Mutations in an antibody Fv against a MarR family regulator

The target was a MarR family transcriptional regulator from Pseudomonadota, possibly a single domain of it.

Target sequence: MFTVQRIYAYRPDPEQTAVFIDRLYPRGIRKEVFATALWLKDITPSANLRRWYHENPAEHFDGFVSRYHEELHGDTEQTAIRQLLELERQHGSILLLTAVKDPHHSHVSALEQFLGTSFEYRD

Starting Fv: VH: EVKLEESGGGLVQPGGSMKLSCVASGITFSDYLTSWVRQSPEKGLEWVAEIRNKELGYATHYAASVKGRFTISRDDSKSSVYLQMNNLRPEDTGIYYCTTLEIGDMLEYYWGQGTSLTVSS VL: DIVLTQSPASLAVSLGQRATISCRASESASGPGDVYTNWFQQRPGQPPKLLIYADDFLHSGVPARFSGSGSGTDFSLNIHPMEEDDTAMYFCQQLSGDSQTFGGGTKLEIK

A model of the two together, with the target as the first chain:
């Protein structure tokens, strides 16, 4: 089971496996807090794809999702996906952390679609 | 269109006080960290202070050169950030820029046009 | 405090050639996950404009002829090919933990 939360509301819990799925370190999060989560950087969209998307987010989102799904088939990305799924198998529940303002319309929701599973989005 | 408009600069004597204001439009201001950066011919660009947003507890940070003399604050209901400057010195002279930084999936990093401060007798 | 040293202070480059501007930090400011090196362009009479963020991410609307690279204490901005519109001041910046630092700037102009 995957739950999505903004990292700014995150409070470390030793009983909770947390995985950070953004490419950039979230400014303002202390190193001690960030160190309690696994940074799964290889699952994130490429820099070029993110730049293209941000040039026109409203018109580019569908193309962004398609291109991100193509990237997720790469060797590096597949290794990251296998790592994430193994953590879920081992722990049953994974907290996905992101700095994204709207996770429902982002690489987070695109990853959800690719995995073919439902994420629970925490307020 | 994102706009940051600074105001409150001018001429002040050494030891005096001044308050700068910056009003943001075209963004959801409460999602942004905000800073003051100054520029002078002698020192170039110099960071002055940062105030974080509500999610980060409105935490403040100051450059060593201004700590204890300057106070940064914000009012999210007015989309505004302020810089109270006390005990001003000639070396505080420069153009003061308001900046905003959104900390989501991309850096949205905006700068104002600047307001001029001169500290001179 | 971290000091950012830019070099050269001034650089003249022929149209179509490569311009390289260096930025060196006096020490590695903080751990790998909490330091960002950004690059700004400042044209006369204008505020600084972001070109590169987080070491090598090209900002929206910036031409692909700009690129950033580096790690640790040594960072570079590359412009290739050089165009007339690139005449400006260029600054590096580091965002680290609870502070920010700027380099001294590099004046870039057409030879």
């Amino acid at each position: 089971m995957f739950t999505v939360q903004r990292i700014y509301a995150y409070r470390p819990d030793p009983e909770q496996t947390a995985v950070f799925i953004d490419r950039l370190y979230p400014r303002g999060i202390r190193k001690e807090v960030f160190a309690t989560a696994l940074w799964l950087k290889d699952i994130t969209p490429s820099a070029n794809l993110r730049r293209w998307y941000h040039e026109n987010p409203a018109e580019h989102f569908d193309g962004f999702v398609s291109r991100y799904h193509e990237e997720l088939h790469g060797d590096t990305e597949q290794t990251a996906i296998r790592q994430l799924l193994e953590l879920e198998r081992q722990h049953g529940s994974i907290l996905l952390l992101t700095a994204v303002k709207d996770p429902h319309h982002s690489h987070v929701s695109a990853l959800e679609q690719f995995l073919g599973t439902s994420f629970e989005y925490r307020d | 269109e994102v706009k940051l408009e600074e105001s409150g600069g001018g001429l002040v004597q050494p030891g005096g006080s001044m308050k700068l204001s910056c009003v943001a439009s075209g963004i959801t201001f409460s999602d942004y960290l905000t800073s003051w950066v100054r520029q002078s011919p002698e020192k170039g660009l110099e960071w002055v202070a940062e105030i974080r947003n509500k999610e980060l507890g409105y935490a403040t940070h100051y450059a060593a050169s201004v700590k204890g003399r300057f106070t940064i604050s914000r009012d999210d209901s007015k989309s505004s950030v302020y810089l109270q400057m006390n005990n001003l010195r000639p070396e505080d002279t420069g153009i003061y820029y308001c900046t905003t930084l959104e900390i989501g999936d991309m850096l949205e990093y905006y700068w104002g046009q600047g307001t001029s401060l001169t500290v001179s007798s | 405090d971290i000091v950012l040293t830019q070099s050269p202070a001034s650089l003249a480059v022929s149209l179509g050639q490569r311009a390289t501007i260096s930025c060196r930090a006096s020490e590695s400011a903080s751990g790998p996950g909490d330091v960002y090196t950004n690059w700004f362009q400042q044209r006369p009479g204008q505020p600084p404009k972001l070109l590169i963020y987080a070491d090598d991410f090209l900002h929206s609307g910036v031409p692909a002829r700009f690129s950033g690279s580096g790690s640790g204490t040594d960072f570079s901005l590359n412009i290739h090919p050089m165009e007339e519109d690139d005449t400006a001041m260029y600054f590096c910046q580091q965002l680290s933990g609870d502070s920010q630092t700027f380099g001294g700037g590099t004046k870039l102009e057409i030879k």

The site centred on the target's loop from Asp22 to Arg30, flanked by Arg6, Tyr8, the Ala99–Lys101 loop and a helix bearing Arg50, Arg51 and His54. Binder residues are marked HC (heavy chain) or LC (light chain) and numbered sequentially along each chain; unmarked residues are the target's. All structures and outcomes here were computed, and no affinity was measured.

Candidate 1. The variant with arginine in place of HC Ile103 and tyrosines in place of HC Gly104 and HC Asp105 was predicted to bind far less tightly than the starting Fv, which remained the working design. These CDR-H3 positions had lain against Tyr8, Ala99, Arg50 and Val100. No reliable complex emerged, so added bulk and positive charge beside a basic surface were only suspects.

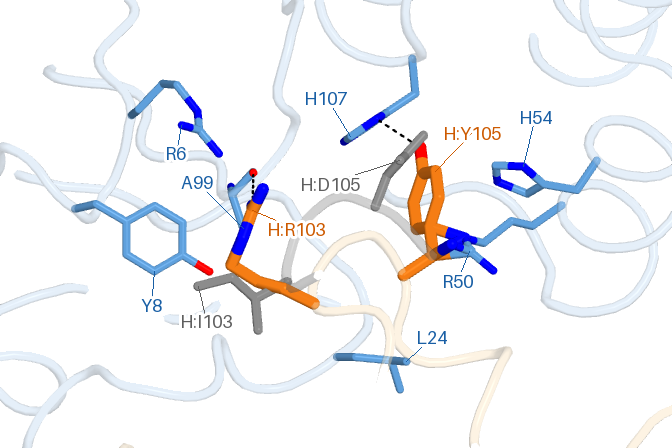
Arginine at HC 103 and tyrosine at HC 105 near target Tyr8, Leu24 and Arg50, with old side chains gray, new ones orange and target residues blue. Each close-up shows one of several predicted models, with close polar atoms joined by dashes; the text goes by what most predictions agree on, which may be fewer bonds.

Candidate 2. Valine in place of HC Glu50, glutamine in place of LC Leu58 and tyrosine in place of LC Ser96 made a candidate to drop, with much worse predicted binding. Valine could not keep the salt bridge to Arg27, glutamine only grazed Arg51 where leucine had packed, and tyrosine found no stable partner.

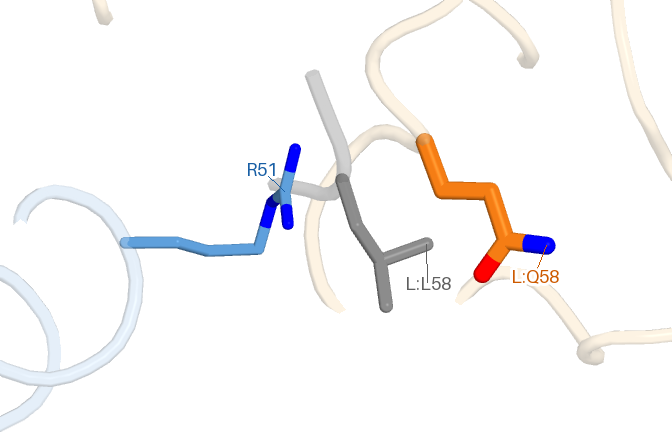
Glutamine in place of LC Leu58, with target Arg51.

Candidate 3. Relative to the working design, aspartate in place of HC Glu55 seemed to favor complex formation in the model, and it was carried forward. The shorter acid in CDR-H2 kept both the Arg6 salt bridge and the packing on Tyr8. Elsewhere, the LC Ser99 backbone gained a hydrogen bond to Arg27, while HC Ile103 lost its bond to Tyr8. Aspartate may hold the same charge pair with less flexibility to give up.

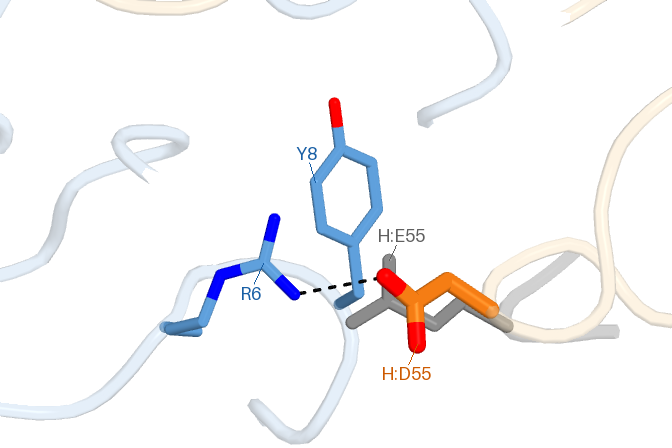
Aspartate in place of HC Glu55, with target Arg6 and Tyr8.

Candidate 4. Carrying isoleucine in place of HC Leu33 and prolines in place of HC Leu56 and LC Leu58, the Fv was predicted to be a far weaker binder. Isoleucine still rested on Arg27, but the prolines gave up the leucines' packing on Tyr8, Gly28 and Arg51. HC Asp55 also lost Arg6 and Tyr8, suggesting that proline had distorted CDR-H2.

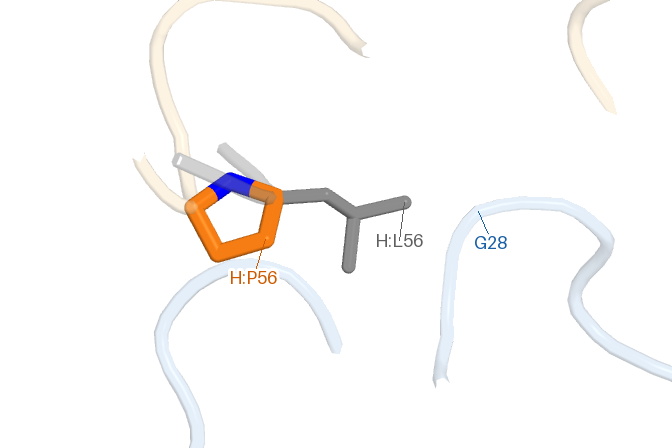
Proline in place of HC Leu56 near target Gly28, with the old binder laid onto the new pose.

Candidate 5. For binding, methionine in place of HC Leu107, proline in place of LC Gly33 and alanine in place of LC His59 were together predicted to be beneficial, and all joined the working design. Proline packed on Tyr25 and Trp39, which glycine had only brushed. Methionine stayed marginal at Leu24, and alanine lost a backbone hydrogen bond to Arg51. A rigid ring against aromatic side chains was the likeliest source of the gain, though it was not tested alone.

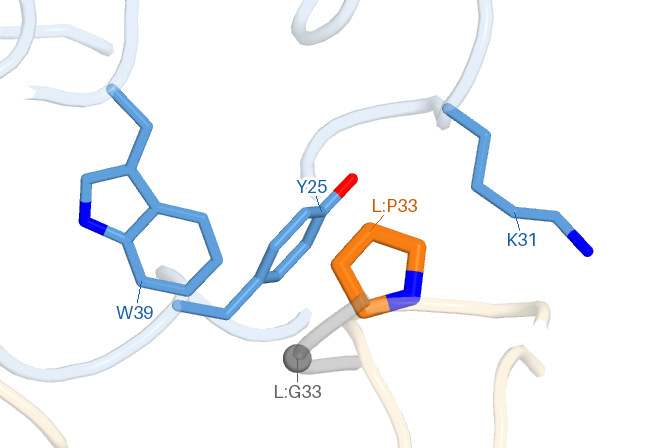
Proline in place of LC Gly33, with target Tyr25, Lys31 and Trp39.

Candidate 6. The variant with proline in place of LC Gly97 was expected to bind about as well as the working design, and was not kept. Either residue at this CDR-L3 position merely skimmed Arg27, whose hydrogen bond to the backbone moved from LC Ser99 to LC Ser96, apparently an even trade.

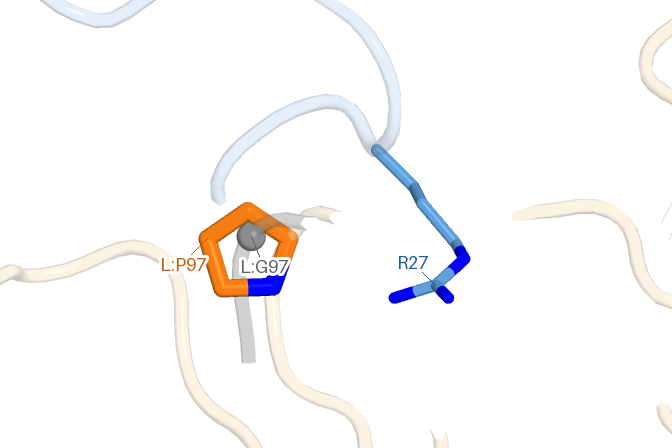
Proline in place of LC Gly97, with target Arg27.

Candidate 7. Glutamate in place of HC Leu33, lysine in place of HC Glu102 and glycine in place of LC Asp34 brought no predicted gain or loss, and were set aside. Glutamate formed a salt bridge with Arg27. Lysine lost contact with the like-charged Lys101, which traded HC Glu108 for HC Asp31 as its salt-bridge partner, and glycine gave up packing on Tyr25 and Lys31. The effects may have cancelled.

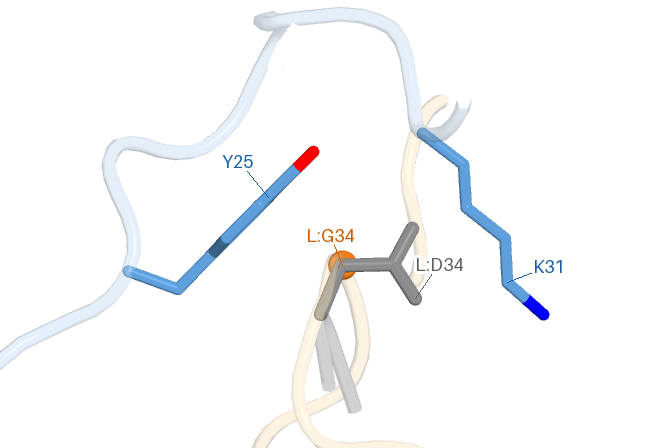
Glycine in place of LC Asp34, with target Tyr25 and Lys31.

Candidate 8. Leucine in place of HC Asp31, proline in place of HC Leu56 and tyrosine in place of LC Asp34 seemed to strongly disfavor the modelled complex. Leucine still met Lys101, without a complementary charge, and tyrosine held neither Tyr25 nor Lys31. Proline again lost Tyr8 and scarcely reached Gly28.

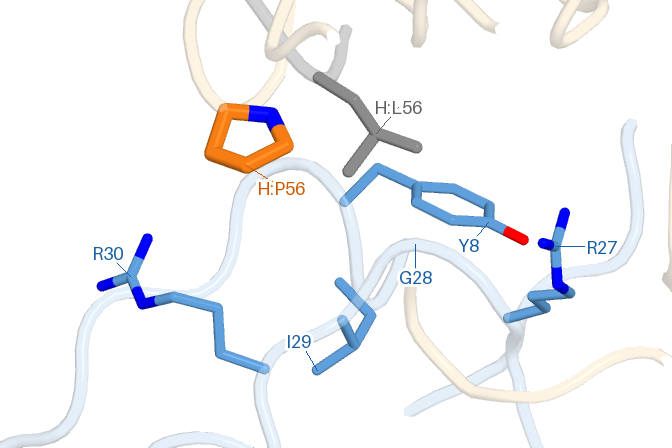
Proline in place of HC Leu56, with target Tyr8, Arg27 and Gly28.

Candidate 9. Carrying only glycine in place of LC Asp34, the Fv was predicted to be much the same binder, and the working design stood. Packing on Tyr25 and Lys31 fell away, so this CDR-L1 side chain apparently contributed little despite touching the target.

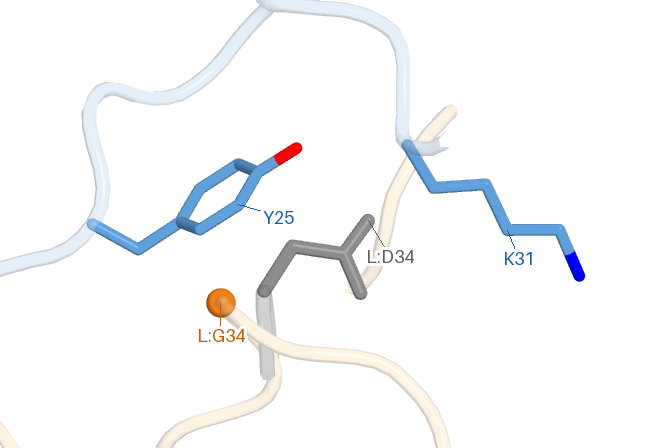
Glycine in place of LC Asp34, beside target Tyr25 and Lys31.

Candidate 10. Isoleucine in place of HC Leu56, tyrosine in place of HC Gly104 and proline in place of LC Leu58 were predicted to be highly detrimental to binding. Isoleucine preserved the packing on Tyr8 and Gly28, but proline largely left Arg51. Tyrosine reached Arg6, Tyr8 and Lys101, while its CDR-H3 neighbours lost their packing on Lys101, Leu24 and Val100. The large ring may have displaced the loop.

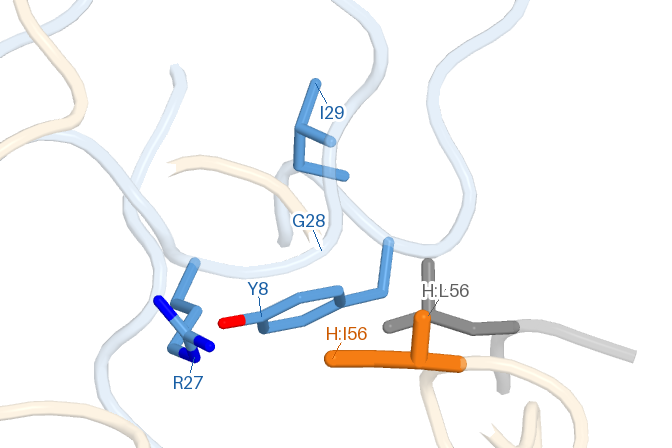
Isoleucine in place of HC Leu56, with target Tyr8, Gly28 and Ile29.

Candidate 11. The variant with phenylalanine in place of HC Leu56, threonine in place of HC Ile103 and tyrosine in place of LC Leu95 was expected to bind far less tightly. Each kept its predecessor's partners: Tyr8 and Gly28, Leu24, and Arg27 respectively. Phenylalanine even added Ile29, and threonine a backbone hydrogen bond to Tyr8. However, the HC Asp55 salt bridge to Arg6 disappeared, perhaps disturbed by the adjacent ring.

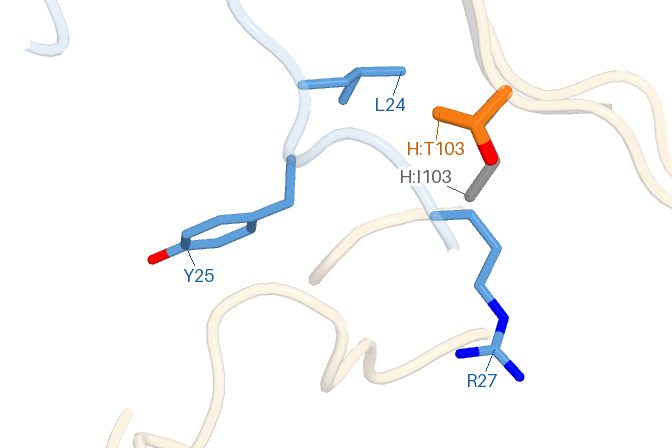
Threonine in place of HC Ile103, with target Leu24, Tyr25 and Arg27.

Candidate 12. Leucine in place of HC Met106, isoleucine in place of LC Pro33 and glutamate in place of LC Ser60 gave a candidate to discard, with far poorer predicted binding. Leucine stayed on His54, and isoleucine kept Tyr25 but exchanged Trp39 for Phe34. Glutamate did not engage Arg51, which also lost its bond to the LC Val62 backbone. These modest shifts did not fully explain the large loss.

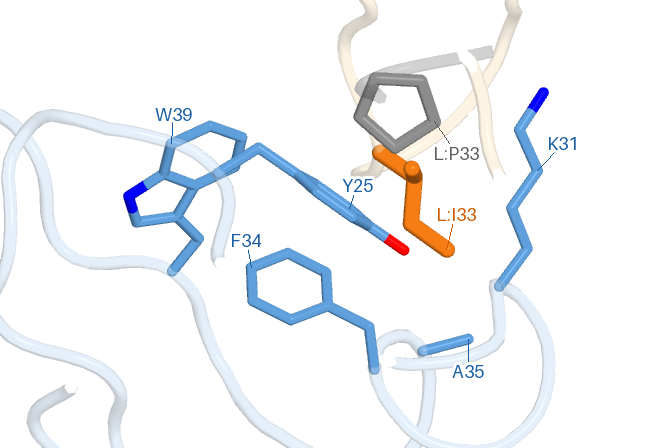
Isoleucine in place of LC Pro33, with target Tyr25, Phe34 and Trp39.

Candidate 13. Glutamate in place of HC Leu33, phenylalanine in place of LC Tyr36 and proline in place of LC Gly97 seemed to favor the modelled complex, and all were carried forward. Glutamate kept leucine's packing on Arg27 and added a salt bridge. Phenylalanine gave up the hydrogen bond to the Tyr25 backbone but packed on both Leu24 and Tyr25. Proline, neutral alone earlier, remained peripheral, so the other mutations or the combination probably accounted for the gain.

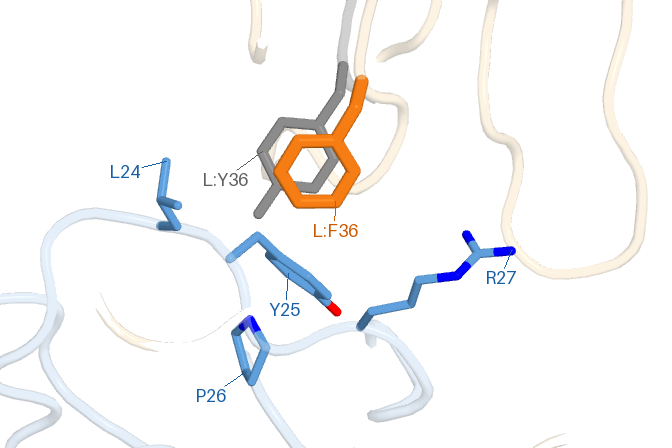
Phenylalanine in place of LC Tyr36, with target Leu24, Tyr25 and Arg27.

Candidate 14. With threonine in place of LC Pro32, the Fv was predicted to be no different a binder, and proline stayed. Threonine lost the packing on Tyr25 and only grazed Lys31, but LC Pro33 settled onto Tyr25, possibly compensating.

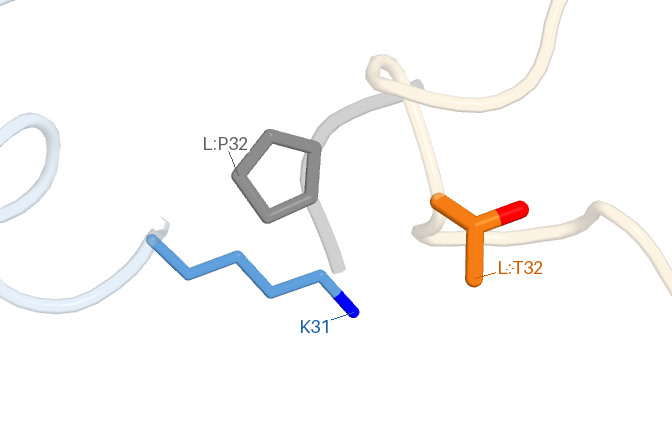
Threonine in place of LC Pro32 near target Lys31, with the old binder laid onto the new pose.

Candidate 15. Glutamine in place of HC Glu50, glutamate in place of HC Asp105 and glycine in place of LC Asp34 were predicted to be detrimental to binding. Glutamine reduced the Arg27 salt bridge to a hydrogen bond, and glycine removed a salt bridge that had by then formed with Lys31. Glutamate gained one with Arg50 but no longer packed on His54. The lost charge pairs may have outweighed the new one.

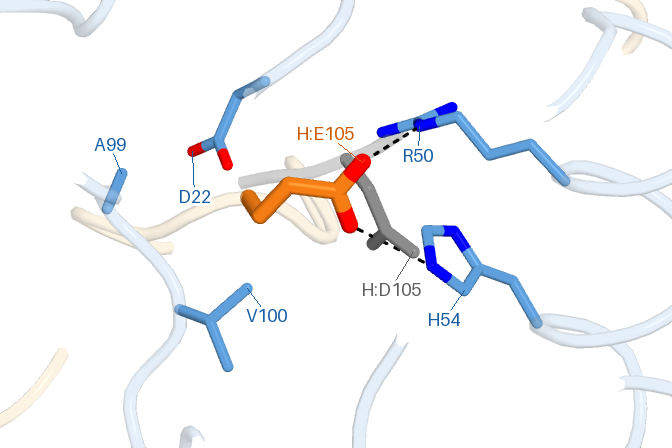
Glutamate in place of HC Asp105, with target Asp22, Arg50, His54 and Val100.

Candidate 16. The variant with aspartate in place of HC Glu50, methionine in place of HC Leu101 and tyrosine in place of LC Phe36 was expected to bind about as well as the working design, and was not adopted. Aspartate fell short of a salt bridge with Arg27. Methionine and tyrosine both packed on that arginine, and tyrosine hydrogen-bonded to the Tyr25 and Arg27 backbone, which may have offset the loss.

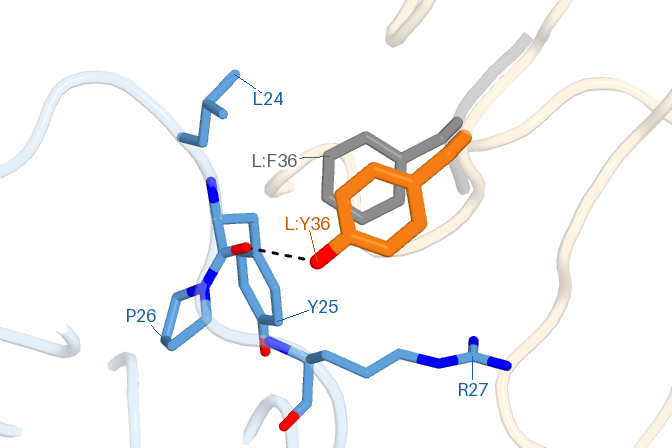
Tyrosine in place of LC Phe36, with target Leu24, Tyr25 and Arg27.

The best design was candidate 13, which included the mutations from candidates 3 and 5 and was predicted to bind far better than the starting Fv, with a confidently modelled interface.

Final Fv: VH: EVKLEESGGGLVQPGGSMKLSCVASGITFSDYETSWVRQSPEKGLEWVAEIRNKDLGYATHYAASVKGRFTISRDDSKSSVYLQMNNLRPEDTGIYYCTTLEIGDMMEYYWGQGTSLTVSS VL: DIVLTQSPASLAVSLGQRATISCRASESASGPPDVFTNWFQQRPGQPPKLLIYADDFLASGVPARFSGSGSGTDFSLNIHPMEEDDTAMYFCQQLSPDSQTFGGGTKLEIK

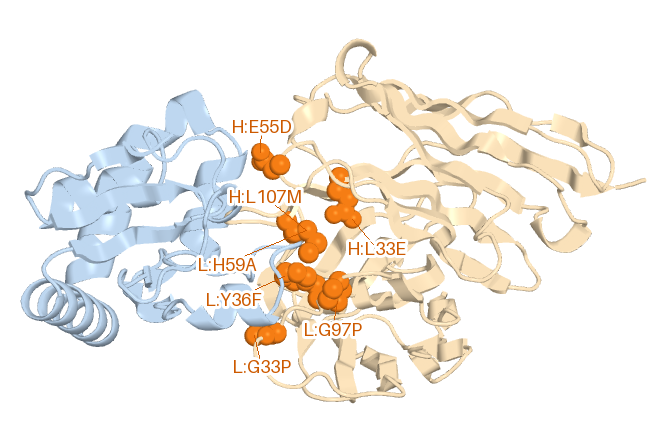
The final complex, with the target pale blue, the binder pale orange and side chains that differ from the start as orange spheres.

The predictions favored acids facing the target's basic residues: glutamates at HC 33 and HC 50 around Arg27, and aspartate at HC 55 against Arg6, the only gain traced to a single mutation. They also favored nonpolar packing, with leucine at HC 56 on Tyr8 and Gly28, isoleucine at HC 103 on Leu24, leucine at LC 58 on Arg51, proline at LC 33 on Trp39, and an aromatic ring at LC 36 beside Tyr25. HC Asp105 and HC Met106 covered the helix at Arg50 and His54. LC 32, LC 34 and LC 97 each tolerated the substitution tested alone.

The predictions argued against replacing HC Leu56 or LC Leu58, putting a bulky residue at HC Gly104, or removing the charge at HC 50, although each of these was tried only alongside other mutations.